Student: The target is bacterial ribosome-binding factor A: MARIRIGRLESELTKIITRTISAKLRDKNLAFITIRNLELSNDMSYAKIFYTFIGKMNKKNVQTALEKSSGVFKSEIAKAKFMRKIPNLIFQFDDISEKTRSLDDIFEKIHAEQDKNENT

The starting binder is a nanobody: QVQLVESGGGLVQAGGSLRLSCAASGSTSGIDRMGWYRQAPGKERELVAAIILSVGRTYYADSVKGRFTISRDNAKNTVYLQMNSLKPEDTAVYYCAASYLYDPTGYWGQGTQVTVSS

The predicted pose of the binder on its target:
Amino acid sequence: MARIRIGRLESELTKIITRTISAKLRDKNLAFITIRNLELSNDMSYAKIFYTFIGKMNKKNVQTALEKSSGVFKSEIAKAKFMRKIPNLIFQFDDISEKTRSLDDIFEKIHAEQDKNENT
Amino acid sequence: QVQLVESGGGLVQAGGSLRLSCAASGSTSGIDRMGWYRQAPGKERELVAAIILSVGRTYYADSVKGRFTISRDNAKNTVYLQMNSLKPEDTAVYYCAASYLYDPTGYWGQGTQVTVSS
């Protein structure tokens, strides 16, 4: 039960944060950000938000832009009125290639797979 | 899959202008963001300009602000980059980029060369 409720809240938070980035934030570092996943703590005090971006962006600048925008995110979450307690937001870069590599991709990477990688 | 085709690159003298086009075709439904990156020899690919298609919000690198303008043709899934007051430092391969709202995969065109002579 608690896990199902957490999953619903994580989904709603993900939607709000994604829309806020697209609709309300003007920082160029956030132009191509995608929210990958969100993990809400059991007591709902923290939300860990995993993001990625396309292209070669400065990770520190992206991270700073997200953190600086935390107030805007929290305001939008509050307006949706689906949570009494607004969690602290922790943004963490999540390299899709790195997760794929941790499965079994390290060996495949050695084969120099050029047709499937980031050129799309 | 979406395909992105750039056009409009070329050789131009400093102070001149060029207009780049990027047409998206294929699975274009759901594209949320389009924009331009560039890569000069020996440098990393950098964001030049971007537009959020749903709301028309634009973004520019500081180095091009006031000189470049990104725009769109809603009917054709096409974005344009008007480049004015070009400088030799703008010499690069310019790539069109697109992404979907909830899809972390980015899509890139093949690139178009822009060369600005002094």
């Amino acid at each position: 039960m608690a896990r199902i409720r957490i999953g619903r809240l994580e989904s709603e938070l993900t939607k709000i944060i994604t829309r806020t980035i697209s609709a309300k934030l003007r920082d160029k570092n956030l132009a191509f950000i995608t929210i990958r996943n969100l993990e809400l703590s059991n007591d709902m005090s923290y939300a860990k938000i995993f993001y990625t971006f396309i292209g070669k962006m400065n990770k520190k600048n992206v991270q700073t832009a997200l953190e600086k925008s935390s107030g805007v995110f929290k305001s939008e979450i509050a307006k949706a009125k689906f949570m009494r307690k607004i969690p602290n937001l922790i943004f963490q870069f999540d390299d899709i290639s790195e997760k794929t590599r941790s499965l079994d991709d390290i060996f495949e990477k050695i084969h120099a797979e050029q047709d499937k990688n980031e050129n799309t | 899959q979406v395909q992105l085709v750039e056009s409009g690159g070329g050789l131009v003298q400093a102070g001149g202008s060029l207009r780049l086009s990027c047409a998206a075709s294929g699975s274009t439904s759901g594209i949320d963001r389009m924009g331009w990156y560039r890569q000069a020899p020996g440098k990393e690919r950098e964001l030049v300009a971007a537009i959020i298609l749903s709301v028309g919000r634009t973004y520019y690198a500081d180095s091009v602000k006031g000189r470049f303008t990104i725009s769109r043709d809603n009917a054709k899934n096409t974005v344009y980059l008007q480049m004015n007051s070009l400088k030799p430092e703008d010499t690069a391969v310019y790539y069109c980029a697109a992404s979907y709202l909830y899809d972390p995969t980015g899509y890139w065109g093949q690139g178009t060369q822009v060369t600005v002579s002094s």

How does it sit?

Tutor: It has no reliable placement on the target. All structures and outcomes here come from computer prediction, not measurement. Numbering runs sequentially along each chain, not by an antibody scheme. Mutations are in the binder, and each mutant is compared with the incumbent, the best design so far.

Student: Would you expect A98F and Y102E, in CDR3, to destabilise the complex?

Tutor: Yes, it is likely destabilised. Neither design docks convincingly, so contacts cannot say why.

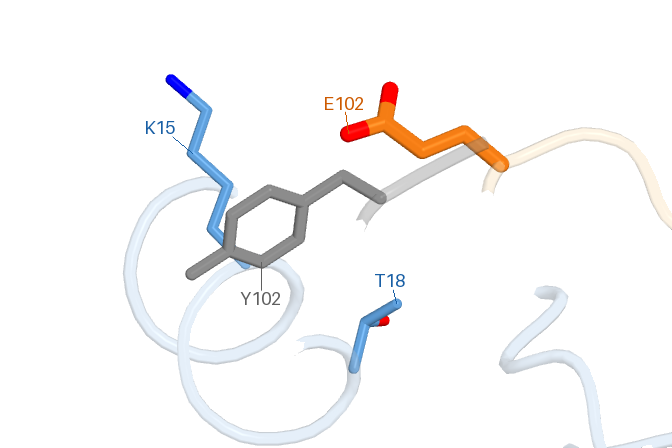
Y102E near target K15 and T18, with the old side chain gray, the new orange and target residues blue. The close-ups each come from a single predicted structure, whose polar contacts are dashed; some don't hold up in repeat predictions, and the text doesn't count them.

Student: Does predicted affinity rise or fall with A50M in CDR2 and Y102R in CDR3?

Tutor: It falls. Two larger or differently charged side chains leave the placement unresolved.

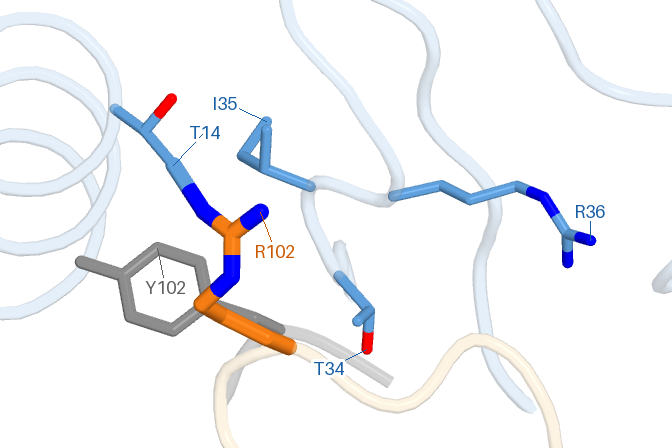
Y102R near target T34 and R36, with the old binder overlaid on the new pose.

Student: Do Y59S in CDR2 and P104T in CDR3 strengthen predicted binding?

Tutor: No, it weakens. Small hydroxyl-bearing side chains replace two rings, and no dependable pose emerges.

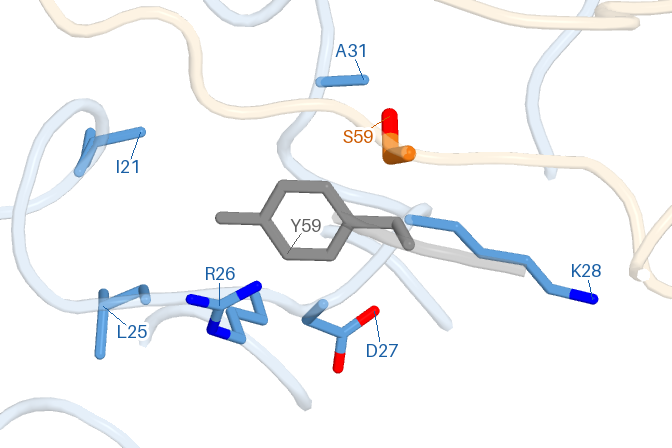
Y59S near target R26, D27 and K28.

Student: Would you expect R33F and G35I in CDR1, with Y107G in CDR3, to destabilise the complex?

Tutor: Yes, it is likely destabilised. CDR1 becomes more hydrophobic without finding a clear site.

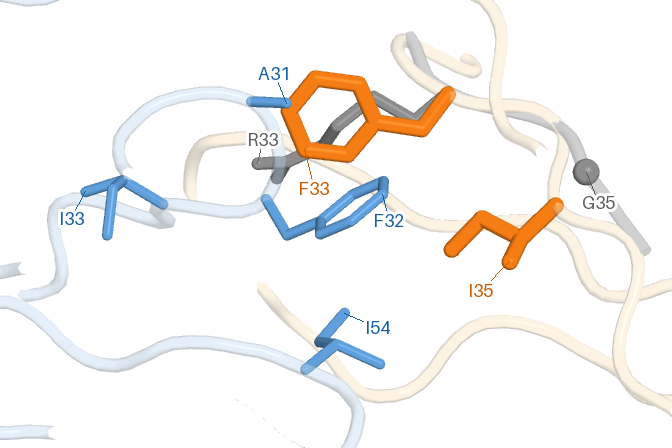
R33F and G35I near target F32 and I54, with the old binder overlaid on the new pose.

Student: Is predicted affinity gained or lost with R57D in CDR2 and S99R in CDR3?

Tutor: Lost. With the charges rearranged, docking remains uncertain.

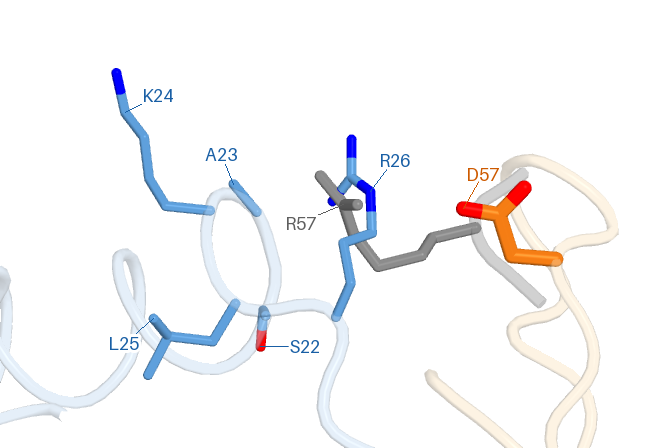
R57D near target K24 and R26.

Student: Do R57F and P104I strengthen predicted binding?

Tutor: No, it weakens, with no trustworthy contacts to explain it. The starting design remains the incumbent.

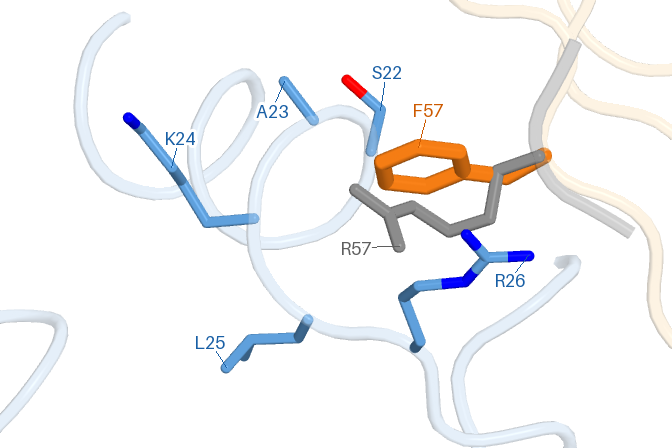
R57F near target A23, K24 and R26.

Student: Would you expect I52A and V55A, in CDR2, to destabilise the complex?

Tutor: No, stability likely stays about the same. A pose does appear, with A52 grazing target S22 and A55 against target A23, but neither mutation is kept.

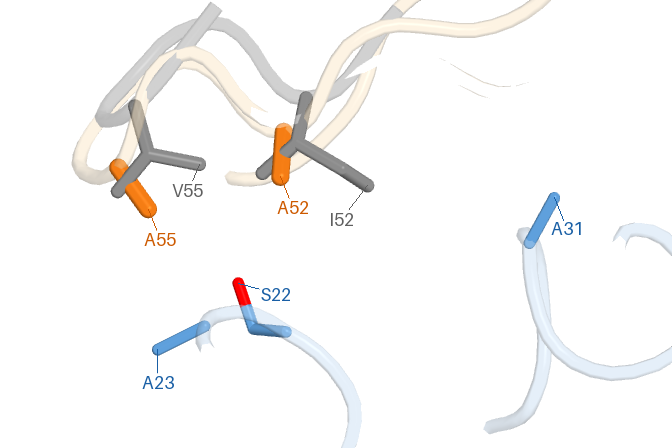
I52A and V55A near target S22 and A23.

Student: What happens to predicted affinity with D32N in CDR1, plus A97N and L101F in CDR3?

Tutor: It drops. Without a settled pose, the cause is unclear.

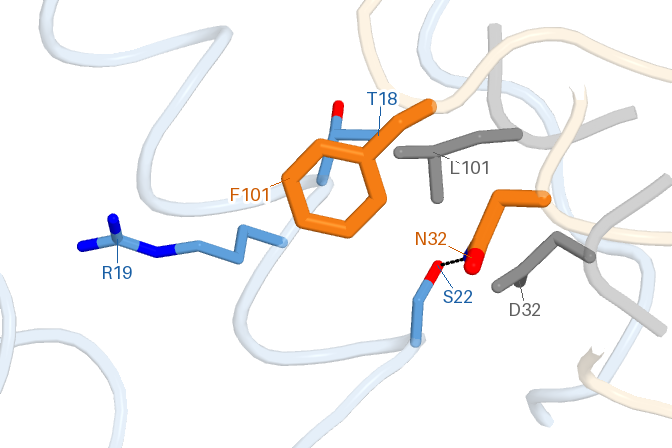
D32N and L101F near target T18, R19 and S22.

Student: Do R33L and A98Q strengthen predicted binding?

Tutor: No, it weakens. This mutant also lacks a credible placement.

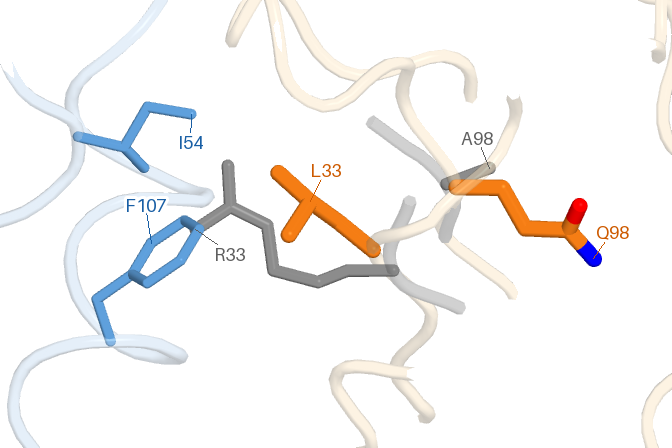
R33L and A98Q near target I54 and F107, with the old binder overlaid on the new pose.

Student: Would you expect Y59F and S99Q to destabilise the complex?

Tutor: No, it is likely stabilised greatly, and this becomes the incumbent. The binder now has a defined pose. F59 lies against the target's R26, D27, K28 and A31, while Q99 rests on target F32 and hydrogen-bonds to T34. Losing the tyrosine hydroxyl may let the ring fit snugly, and glutamine reaches farther than serine, but neither mutation can take sole credit.

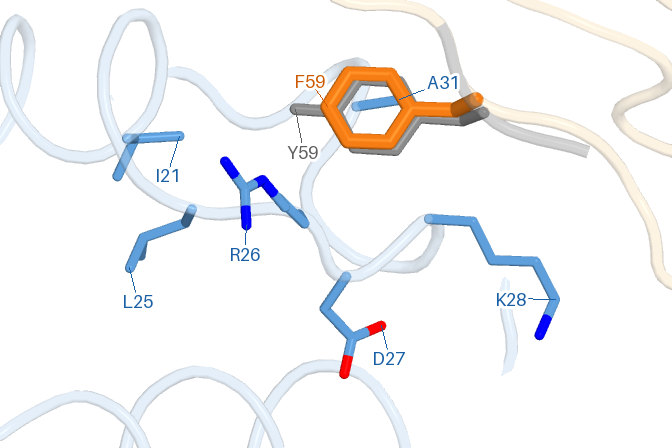
Y59F near target R26, D27, K28 and A31.

Student: Do D32E, L101I and P104N gain or lose predicted affinity?

Tutor: They lose a great deal, and the pose dissolves. D32 hydrogen-bonded to target S22, L101 leaned on T18, and P104 on T34 and R36. Altered length, branching or backbone rigidity could each disturb that fit.

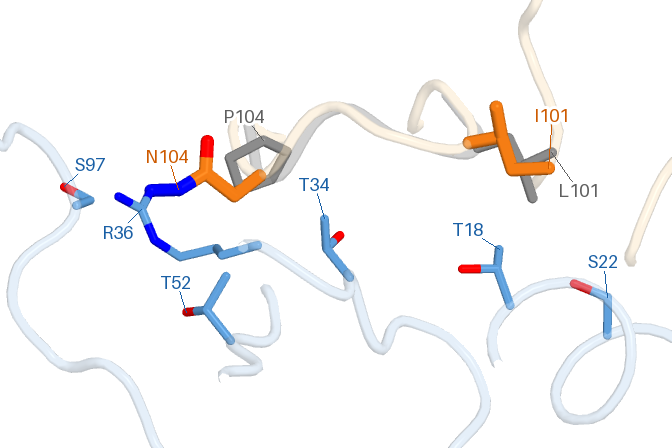
L101I and P104N near target T18, T34 and R36.

Student: Do M34R in CDR1 and R57F strengthen predicted binding?

Tutor: Yes, and both are kept. R57 hydrogen-bonded to the backbone of target A23 and touched K24 and R26, but its positive charge lay close to R26. F57 packs against R26, plausibly removing that repulsion. Position 34 still only brushes target F32, while binder R33 trades a hydrogen bond to the target's A31 backbone for one to T34. R57F also appeared in a weaker mutant earlier, so the accompanying residues matter.

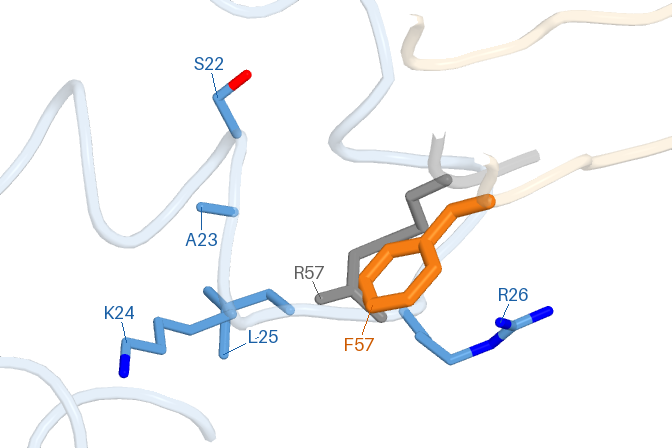
R57F near target A23, K24 and R26.

Student: Would you expect D32N and L101E to destabilise the complex?

Tutor: No, stability likely stays about the same, and the incumbent stands. N32 loses aspartate's hydrogen bond to target S22. Where leucine packed on target T18, E101 just skims T18 and R19, forming no salt bridge.

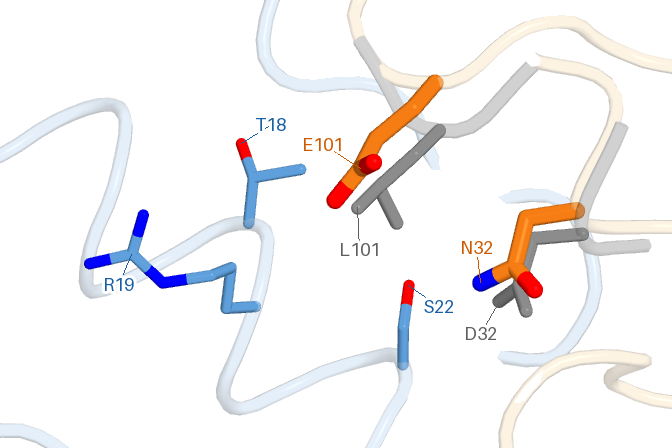
D32N and L101E near target T18, R19 and S22.

Student: Does predicted affinity rise or fall with R34T, V55T in CDR2 and G106P in CDR3?

Tutor: It falls. Position 34 remains marginal, and polar T55 loosens valine's hold on target A23. P106 gains packing on target I54, but binder Y37 leaves G55, and binder R33 shifts its hydrogen bonds from target I33 and T34 to the L30 and A31 backbone. Those disturbances may outweigh the gain.

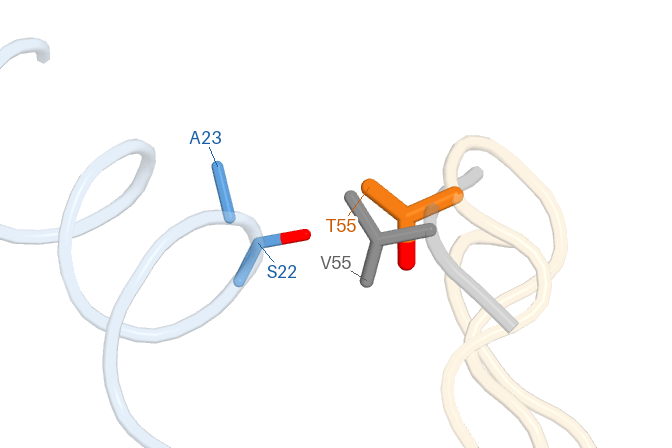
V55T near target S22 and A23.

Student: Do T58D in CDR2 and Y102V strengthen predicted binding?

Tutor: No, it weakens. D58 turns a glancing contact with target R26 into a salt bridge, but V102 gives up tyrosine's packing on K15 and T18 and scarcely reaches T34. Binder R33 also loses its bond to T34. The missing ring may cost more than the salt bridge provides.

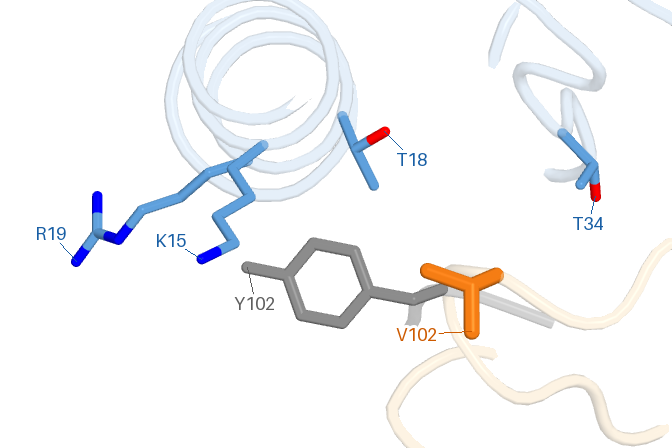
Y102V near target K15, T18 and T34.

Student: Would you expect T58R, with Y100G and L101E in CDR3, to destabilise the complex?

Tutor: No, it is likely stabilised, and all three are kept. E101 retains leucine's packing on target T18 and adds packing and a salt bridge with R19. Binder D32 also pairs with R19, and Q99 reaches target I54, though R33 loses its bond to T34. R58 gives up a faint touch on R26, and position 100 has no lasting contact before or after. Since L101E with D32N brought no gain, keeping aspartate or having flexible G100 may let this arrangement form.

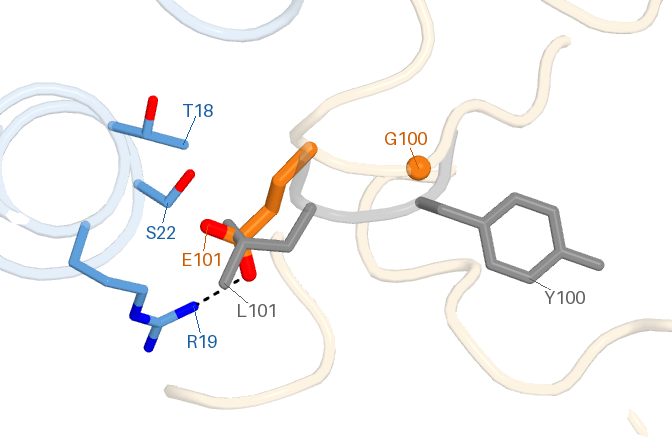
Y100G and L101E near target T18, R19 and S22.

Student: Is predicted affinity gained or lost with D32S and F59W?

Tutor: Much is lost, along with any clear pose. Serine cannot replace D32's salt bridge to target R19, and tryptophan may be too bulky for F59's place along the target's R26 loop. Either could be responsible.

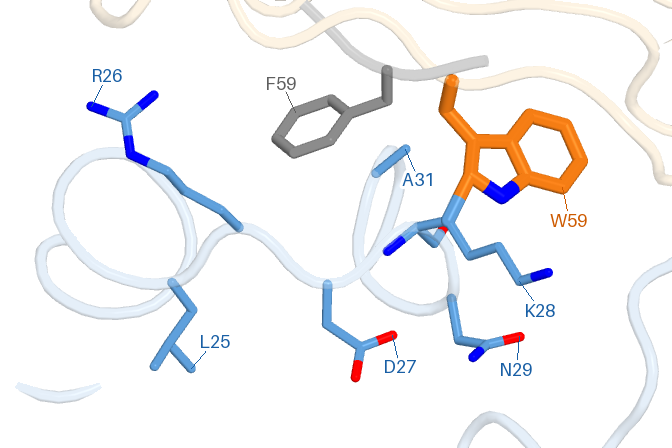
F59W near target R26, D27, K28 and A31.

Student: Do Q99R and G100Q strengthen predicted binding?

Tutor: No, it weakens sharply and the placement becomes unreliable. Q99 packed on target F32 and I54 and hydrogen-bonded to T34. A longer, charged arginine may not fit there, and glutamine at 100 may restrict the loop.

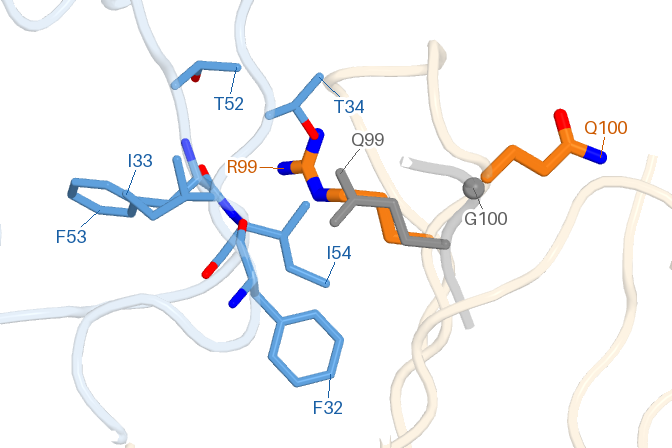
Q99R and G100Q near target F32, T34 and I54.

Student: Would you expect S54D in CDR2 and G100A to destabilise the complex?

Tutor: Yes, it is likely destabilised greatly. D54 turns serine's hydrogen bond with target R19 into a salt bridge, but binder D32 loses its own, and I52 leaves target S22. The acids may compete for one arginine. A100 makes no lasting contact, though it could alter the loop's shape.

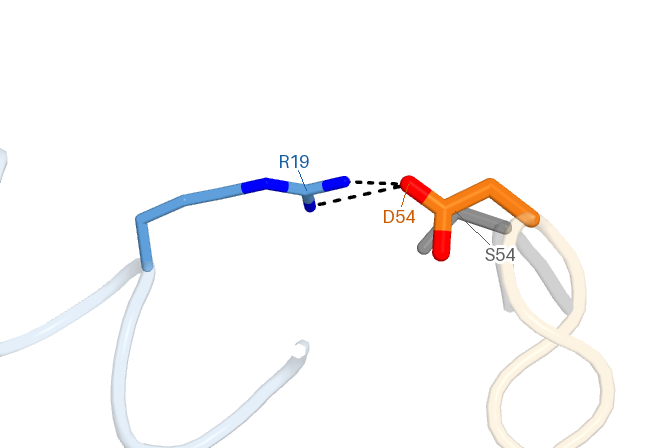
S54D near target R19.

Student: Which design is best overall?

Tutor: The one carrying M34R, R57F, T58R, Y59F, S99Q, Y100G and L101E. It is predicted to bind far better than the start, with moderate confidence in its interface.

Its sequence is: QVQLVESGGGLVQAGGSLRLSCAASGSTSGIDRRGWYRQAPGKERELVAAIILSVGFRFYADSVKGRFTISRDNAKNTVYLQMNSLKPEDTAVYYCAAQGEYDPTGYWGQGTQVTVSS

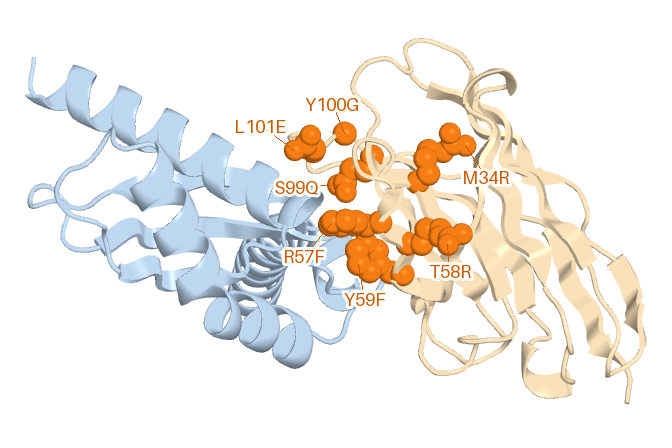
The final complex, with the target pale blue, the binder pale orange and side chains differing from the start as orange spheres.

Student: What does this target want from a binder?

Tutor: The predictions favor covering target F32 with binder R33, Y37, L47, A50, A97 and Q99. Glutamine at 99 offers both packing and a hydrogen bond to target T34, beside which binder P104 rests. Along the target's A23 to A31 stretch, they favor uncharged rings, F57 and F59, with hydrophobic V55 on A23. At target R19, they favor acidic D32 and E101 with neutral S54, and aromatic Y102 on neighboring T18. The framework helps too: D62 pairs with target K28, and W108 covers I54 and G55.

They disfavor a further acid at 54, arginine at 57 or 99, tryptophan at 59, and replacing G100, P104 or Y102. These mutations all came in combinations, so each preference is an inference. A new salt bridge alone does not guarantee better predicted binding when other contacts are lost.